A helical methionine, flanked by small hydrophobic residues and acidic side chains, marks the site targeted here on the chaperone modulatory protein CbpM from Gammaproteobacteria.

Target sequence: MNESILSVSIEELCKSDDIDQTMVIEVVEFGIARPVEGNTIQDWKFDTSTVHWLKKAIRLNRQLEIDWVGVAMVIELLKQREALEYENHALQRQLARFLET

Starting design, a 63-residue minibinder: MTADELMAMIERASDIVYDRISREILASGLSGDEKRRRLESLSRRARRVLSSFLSLVRAAAAQ

Computed backbone of the complex, before any changes:
Amino acid sequence: MNESILSVSIEELCKSDDIDQTMVIEVVEFGIARPVEGNTIQDWKFDTSTVHWLKKAIRLNRQLEIDWVGVAMVIELLKQREALEYENHALQRQLARFLET
Amino acid sequence: MTADELMAMIERASDIVYDRISREILASGLSGDEKRRRLESLSRRARRVLSSFLSLVRAAAAQ
Repeated sequence: MNESILSVSIEELCKSDDIDQTMVIEVVEFGIARPVEGNTIQDWKFDTSTVHWLKKAIRLNRQLEIDWVGVAMVIELLKQREALEYENHALQRQLARFLET
Repeated sequence: MTADELMAMIERASDIVYDRISREILASGLSGDEKRRRLESLSRRARRVLSSFLSLVRAAAAQ
């Protein structure tokens, strides 16, 4: 995160797929995504992982017609599930190494 | 995962989302009256969404 120069401008986001600038603004305002830089909306840039969640949030809002607060909760739950799955896999690898001894 | 564990995760996610959005509202350049109106709206929406998610989990657990 971070030290990388891999980021996507809001202009580039809005060129791809069915992403509207208004939707990106909503995603930021509801704390679902945060730009890594930019003082104004025109200057906003998002790193790759943030773009992933931003696109998922927009899809949820459009397909399920869920209020943006509800979208934020689903995204938070998905992030928590992903973190638990990562931790579980790490523990299983440690257990497997122990049993090989 | 138990239904109780899932409901606790949902409640924690609700708290996190509420805190994040409320902090953005309070840090904004909006007037005090507009901040109050937005915080009240957030509170209502957050309670409604949380109640809906918890109800879905309870209904699924009763199956």

Every structure and every statement about binding here comes from computation, with no experimental measurement behind it.

In the starting design, binder helix 1 lays Ile10, Ala13, Ser14, Ile16 and Val17 along the target's Ala72, Met73, Glu76 and Leu77. Binder Arg20 pairs with target Glu76, and binder Ile21 meets target Phe30. On binder helix 2, Arg45 pairs with target Asp67, while Val49 and Phe53 lie against target Met73 and its neighbours. Each mutant is made from, and compared with, the current lead, which is initially this design.

The double mutant p.Ile21Leu/p.Leu50Lys leaves predicted affinity about the same. Leu21 rests on target Phe30 as isoleucine does, and position 50 only grazes target Met73 with either side chain. A similar hydrophobic residue and a charge at the fringe appear tolerable together, but neither is kept.

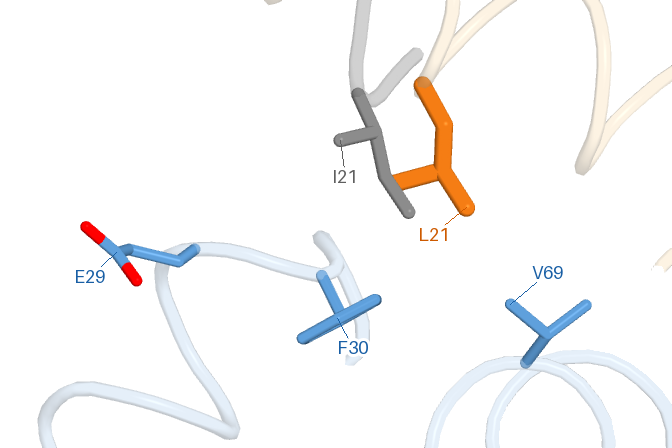
The p.Ile21Leu substitution, with the old side chain in gray, the new one in orange and target Glu29, Phe30 and Val69 in blue. These views use one predicted model apiece and draw its polar contacts as dashes; some don't hold up in repeat predictions, and the text doesn't count them.

With p.Phe53Leu, predicted affinity falls. The phenylalanine on helix 2 spans target Met73, Val74 and Leu77, whereas the mutant cannot be placed reliably on the target. Leucine is also hydrophobic, but it probably covers this patch less well than a broad, flat ring. Phe53 stays.

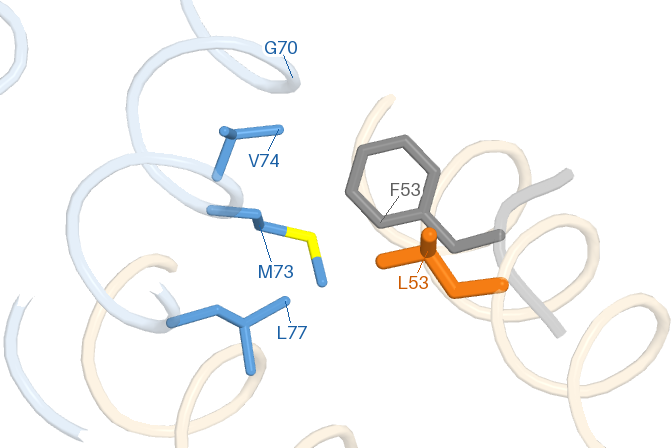
The p.Phe53Leu substitution beside target Gly70, Met73, Val74 and Leu77.

Combining p.Glu24Ala/p.Ser41Asp makes no appreciable difference to predicted affinity. Neither position 24 on helix 1 nor position 41 on helix 2 holds a stable contact with the target, before or after, which may be why the altered charges matter so little. The current lead is unchanged.

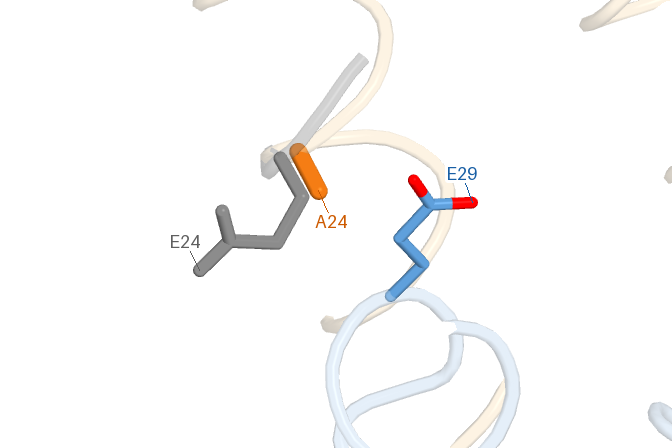
The p.Glu24Ala substitution near target Glu29.

Predicted affinity falls sharply for p.Ser14Val/p.Ala46Gln. In the current lead, Ser14 sits against target Met73 and Ala46 just brushes target Val69. The mutant has no dependable bound model and is set aside. Both substitutions enlarge a small side chain near the target, so crowding is plausible, though the pair cannot show where.

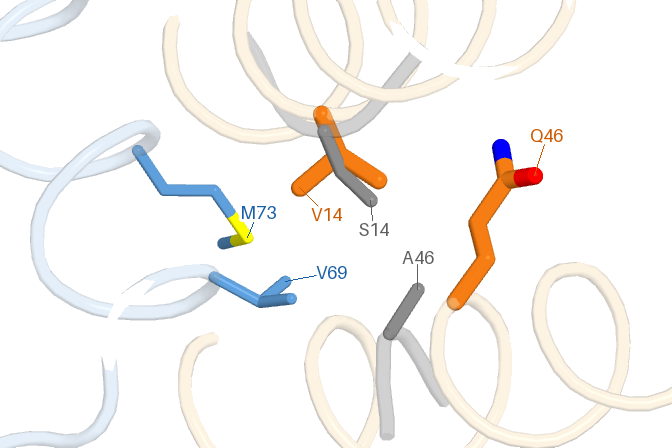
The p.Ser14Val/p.Ala46Gln pair with target Val69 and Met73.

With p.Ala13Val, predicted affinity rises, and this mutant becomes the current lead. Val13, on helix 1, keeps alanine's contacts with target Glu76 and Leu77 and also reaches Met73, suggesting that its extra methyl groups fill spare room. Elsewhere, binder Met9 takes over from Ile10 against target Leu77, binder Phe53 gains target Gly70, and binder Glu24 forms a salt bridge with target Arg34.

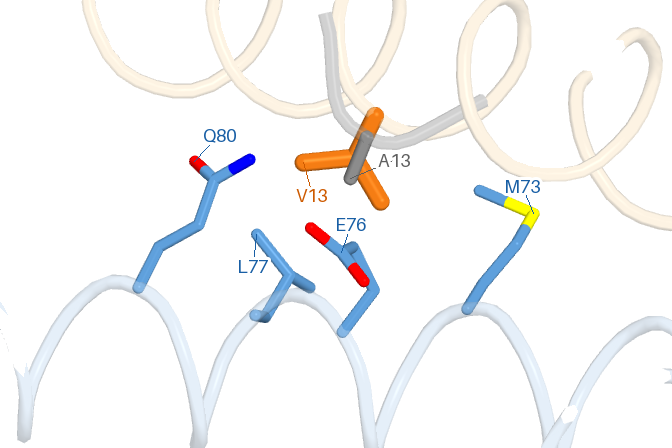
The p.Ala13Val substitution among target Met73, Glu76, Leu77 and Gln80.

The mutant p.Ser14Ile/p.Ile21Val brings a large fall in predicted affinity and is dropped. Ser14 and Ile21 contact target Met73 and Phe30 respectively, but where their replacements sit is uncertain. Isoleucine may be too bulky against the methionine, valine may be too short to reach the aromatic ring, or both.

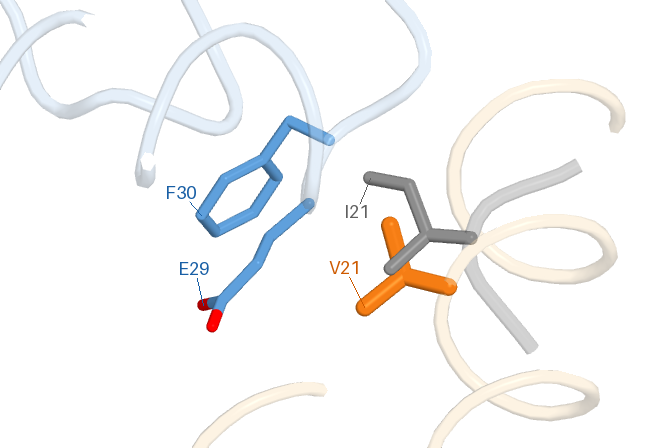
The p.Ile21Val substitution facing target Glu29 and Phe30.

For p.Ile10Lys, predicted affinity falls steeply. Ile10 makes only glancing contact with target Met73 in the current lead, and the mutant yields no trustworthy complex, so the contacts do not explain the size of the loss. A charge may be unwelcome beside this hydrophobic surface, or the isoleucine may support the binder's own fold. Ile10 is retained.

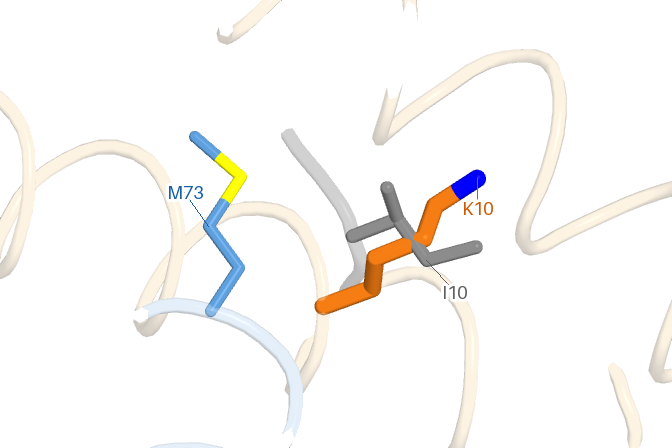
The p.Ile10Lys substitution next to target Met73.

Predicted affinity holds roughly steady with p.Met9Leu. Both side chains lean on target Leu77 from the early part of helix 1, and their similar size and hydrophobicity seem to make them interchangeable there. The leucine is not carried forward.

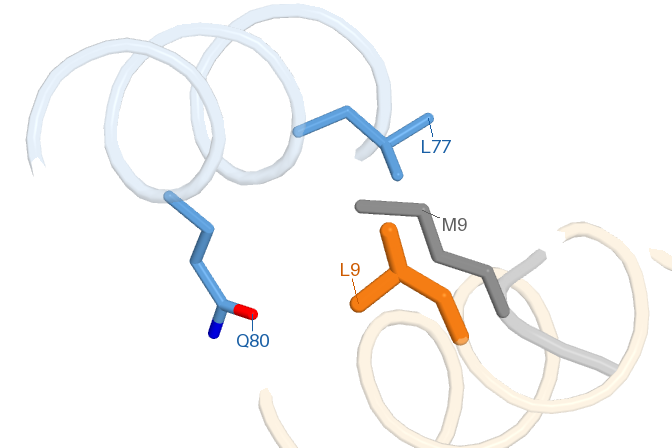
The p.Met9Leu substitution with target Leu77 and Gln80.

At the same position, p.Met9Ala makes predicted affinity rise and joins Val13 in the current lead. Alanine only skims target Leu77, where methionine makes full contact, and binder Val17 loses its contact with target Glu76. These losses do not account for a gain. Since leucine behaves like methionine, one possibility is that a short side chain lets the helix settle more comfortably, helped by alanine's strong helical preference.

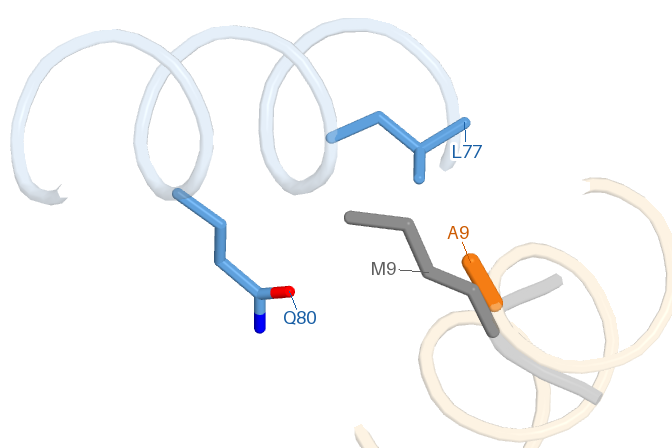
The p.Met9Ala substitution with target Leu77 and Gln80.

In the mutant p.Ile10Leu/p.Phe53Trp, predicted affinity falls, and neither substitution is kept. Position 10 remains at the margin of target Met73 and Leu77, and Trp53 covers target Gly70, Met73 and Val74 as phenylalanine does. Binder Val49, however, loses contact with target Met73. The larger ring may disturb its neighbour one turn away, although a cost from Leu10 cannot be excluded.

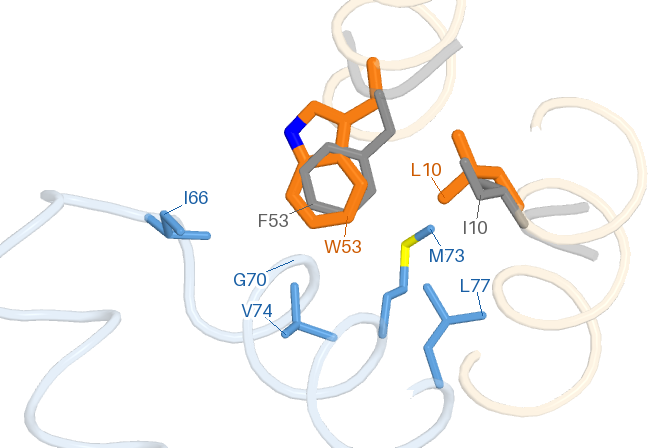
The p.Ile10Leu/p.Phe53Trp pair with target Ile66, Gly70, Met73, Val74 and Leu77.

The substitution p.Val49Gln leaves predicted affinity essentially level, so the current lead stands. From helix 2, glutamine touches the same target residues as valine, namely Asp67, Gly70 and Met73, and binder Val17 regains target Glu76. This spot borders both acidic and hydrophobic surface, which may be why it accepts either kind of side chain.

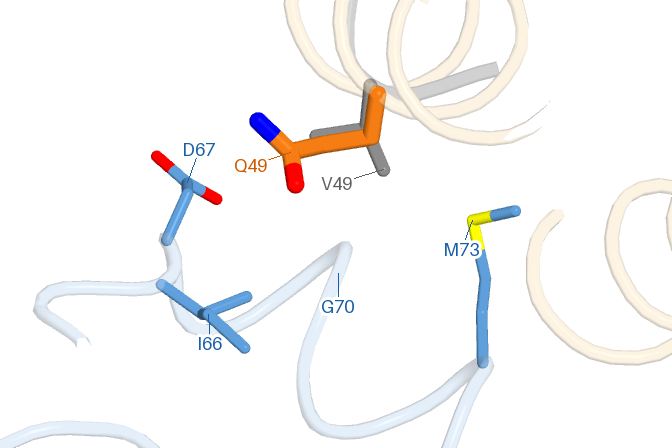
The p.Val49Gln substitution beside target Ile66, Asp67, Gly70 and Met73.

With p.Ala46Tyr, predicted affinity falls a long way. Alanine lightly touches target Val69, whereas tyrosine lies against target Met73, and binder Val17 again picks up target Glu76. Added contact is no guarantee of a better fit: the ring probably intrudes where helix 2 needs to approach the target closely. Ala46 stays.

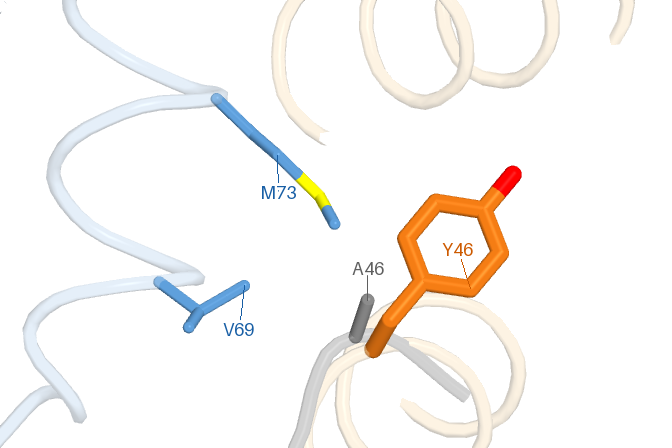
The p.Ala46Tyr substitution near target Val69 and Met73.

Predicted affinity rises for p.Glu24Met/p.Val49Gln, and both substitutions enter the current lead. Position 24 gives up its salt bridge with target Arg34, and the methionine instead lies along target Glu29 and Gly31. Gln49 keeps valine's contacts with target Asp67, Gly70 and Met73. Because p.Val49Gln alone is neutral in the same background, the gain most likely comes from Met24, alone or in concert with the glutamine. Its flexible nonpolar chain may offer more here than an exposed ion pair does.

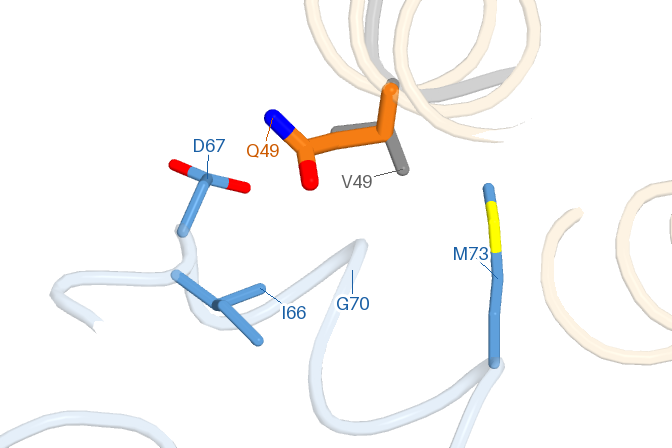
The p.Val49Gln substitution of this pair, with target Ile66, Asp67, Gly70 and Met73.

Reversing a charge with p.Arg20Glu makes predicted affinity fall. Arg20, on helix 1, rests against target Gly31 and forms a salt bridge with target Glu76. Glutamate loses both interactions and puts a negative charge close to that same acid, so repulsion probably replaces attraction. The arginine is retained.

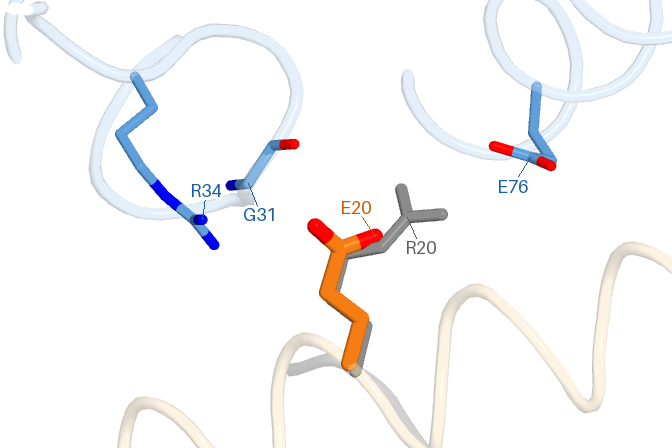
The p.Arg20Glu substitution among target Gly31, Arg34 and Glu76.

One residue along, p.Ile21Lys causes a steep fall in predicted affinity and is discarded. Isoleucine sits against target Phe30, while the lysine mutant finds no well-defined position on the target. Given that leucine is tolerated in an earlier pair, this ring seems to favor a nonpolar partner over a charged one that is costly to shield from water.

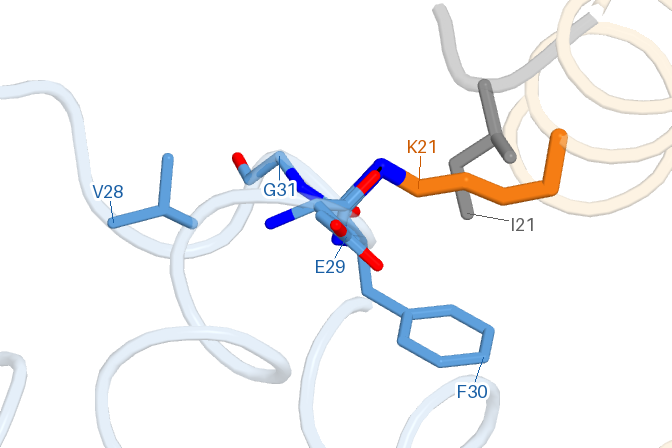
The p.Ile21Lys substitution facing target Val28, Glu29, Phe30 and Gly31.

For p.Arg45Tyr/p.Ala46Tyr, predicted affinity falls heavily, and the current lead stands. Arg45 lies against target Phe30 and Val69 while its charged tip pairs with target Asp67. No reliable complex emerges for the mutant. Tyrosine cannot supply that salt bridge, but p.Ala46Tyr is very damaging by itself, so the cost of replacing the arginine remains unknown.

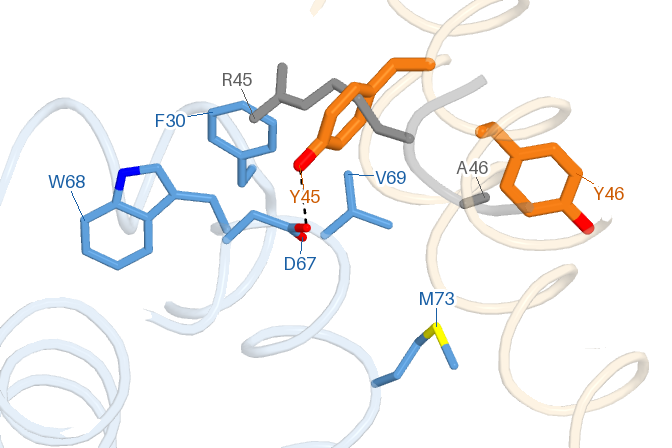
The p.Arg45Tyr/p.Ala46Tyr pair with target Phe30, Asp67, Trp68, Val69 and Met73.

Predicted affinity falls sharply with p.Val17Tyr/p.Met24Asn, which is not kept. Val17 nestles among target Ala72, Met73 and Glu76, and Met24 contacts target Glu29 and Gly31. The mutant's placement is too uncertain to read. Tyrosine may overfill the middle of the interface, and the shorter, polar asparagine may forfeit methionine's packing, but the effects cannot be separated.

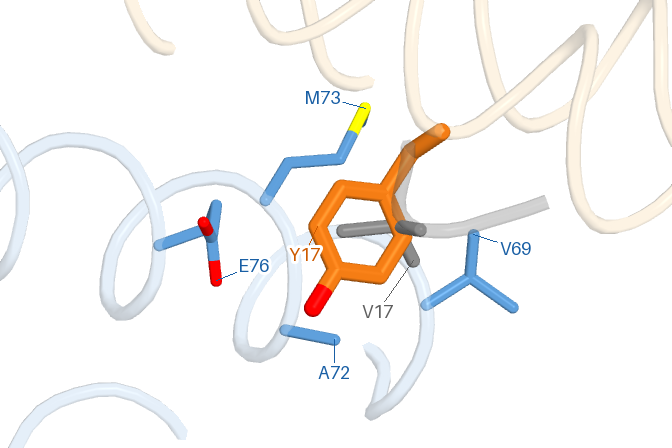
The p.Val17Tyr substitution among target Val69, Ala72, Met73 and Glu76.

On its own, p.Ser14Val produces a large fall in predicted affinity, so serine stays. Valine still touches target Met73, but on the other helix binder Gln49 loses target Asp67 and binder Phe53 loses target Gly70. The branched side chain may act as a wedge that shifts the binder. This would also fit both earlier pairs carrying valine or isoleucine here, without showing that their partner substitutions are harmless.

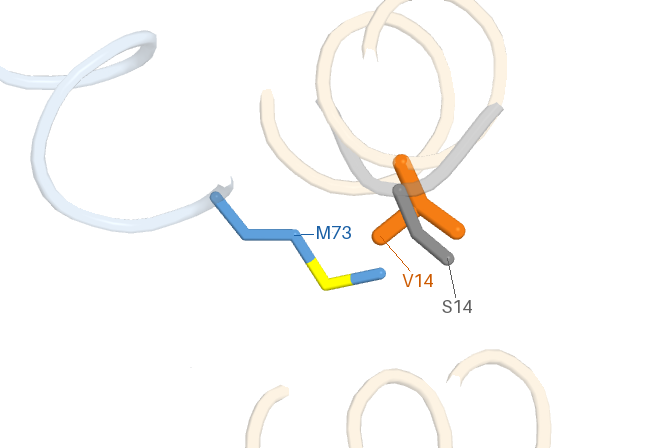
The p.Ser14Val substitution beside target Met73.

With p.Ser41Asp alone, predicted affinity is about unchanged. Neither serine nor aspartate makes a lasting contact with the target from this part of helix 2, in keeping with the neutral pair that includes the same substitution. It is not adopted.

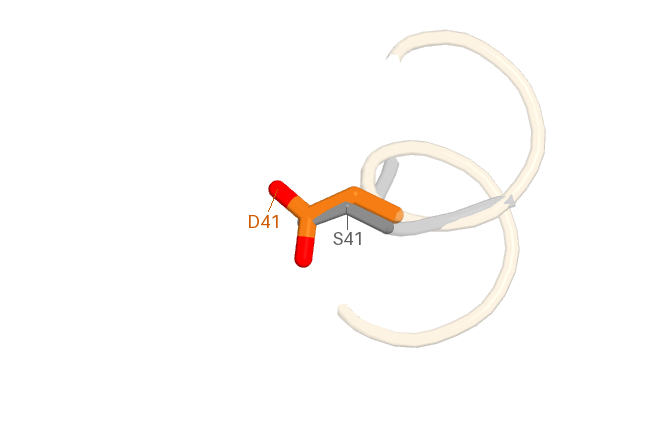
The p.Ser41Asp substitution, with no target residue close enough to be drawn.

The best design overall is p.Met9Ala/p.Ala13Val/p.Glu24Met/p.Val49Gln. Its predicted affinity is far above that of the starting design, and its interface is modelled with confidence.

Final sequence: MTADELMAAIERVSDIVYDRISRMILASGLSGDEKRRRLESLSRRARRQLSSFLSLVRAAAAQ

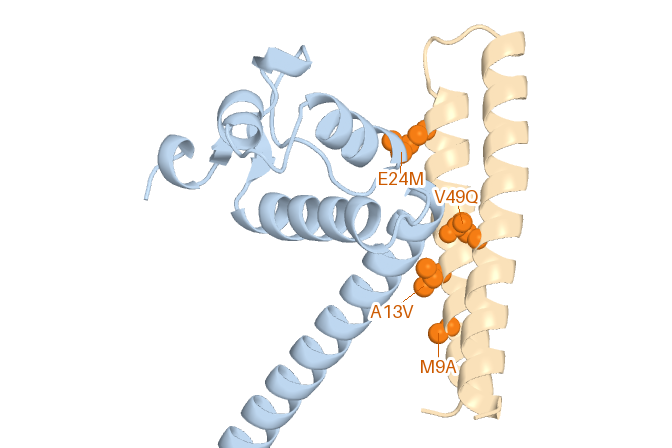
The whole final complex, with the target in pale blue, the binder in pale orange and the side chains that differ from the start as orange spheres.

The predictions favor a binder that fits closely around target Met73, using Val13, Ser14 and Val17 from helix 1 and Gln49 and Phe53 from helix 2. Size appears decisive around this patch. Binder position 13 does better with valine than alanine, position 53 does better with phenylalanine than leucine, and position 49 accepts valine or glutamine. Toward the ends of the interface, the models prefer alanine at binder position 9, an aliphatic residue at 21 against target Phe30, and probably methionine at 24 along target Glu29 and Gly31. Binder Arg20 and Arg45 answer the target's acidic Glu76 and Asp67, although only Arg20 is tested alone.

The same predictions argue against branched hydrophobic residues at binder position 14, a large ring at 46, lysine at 10 or 21, and an acid at 20. Tyrosine at 17 or 45 and tryptophan at 53 are suspect, but appear only in double mutants. Overall, the favored binder offers snug hydrophobic packing, keeps Ser14 and Ala46 small, and places positive charge opposite the target's Asp67 and Glu76.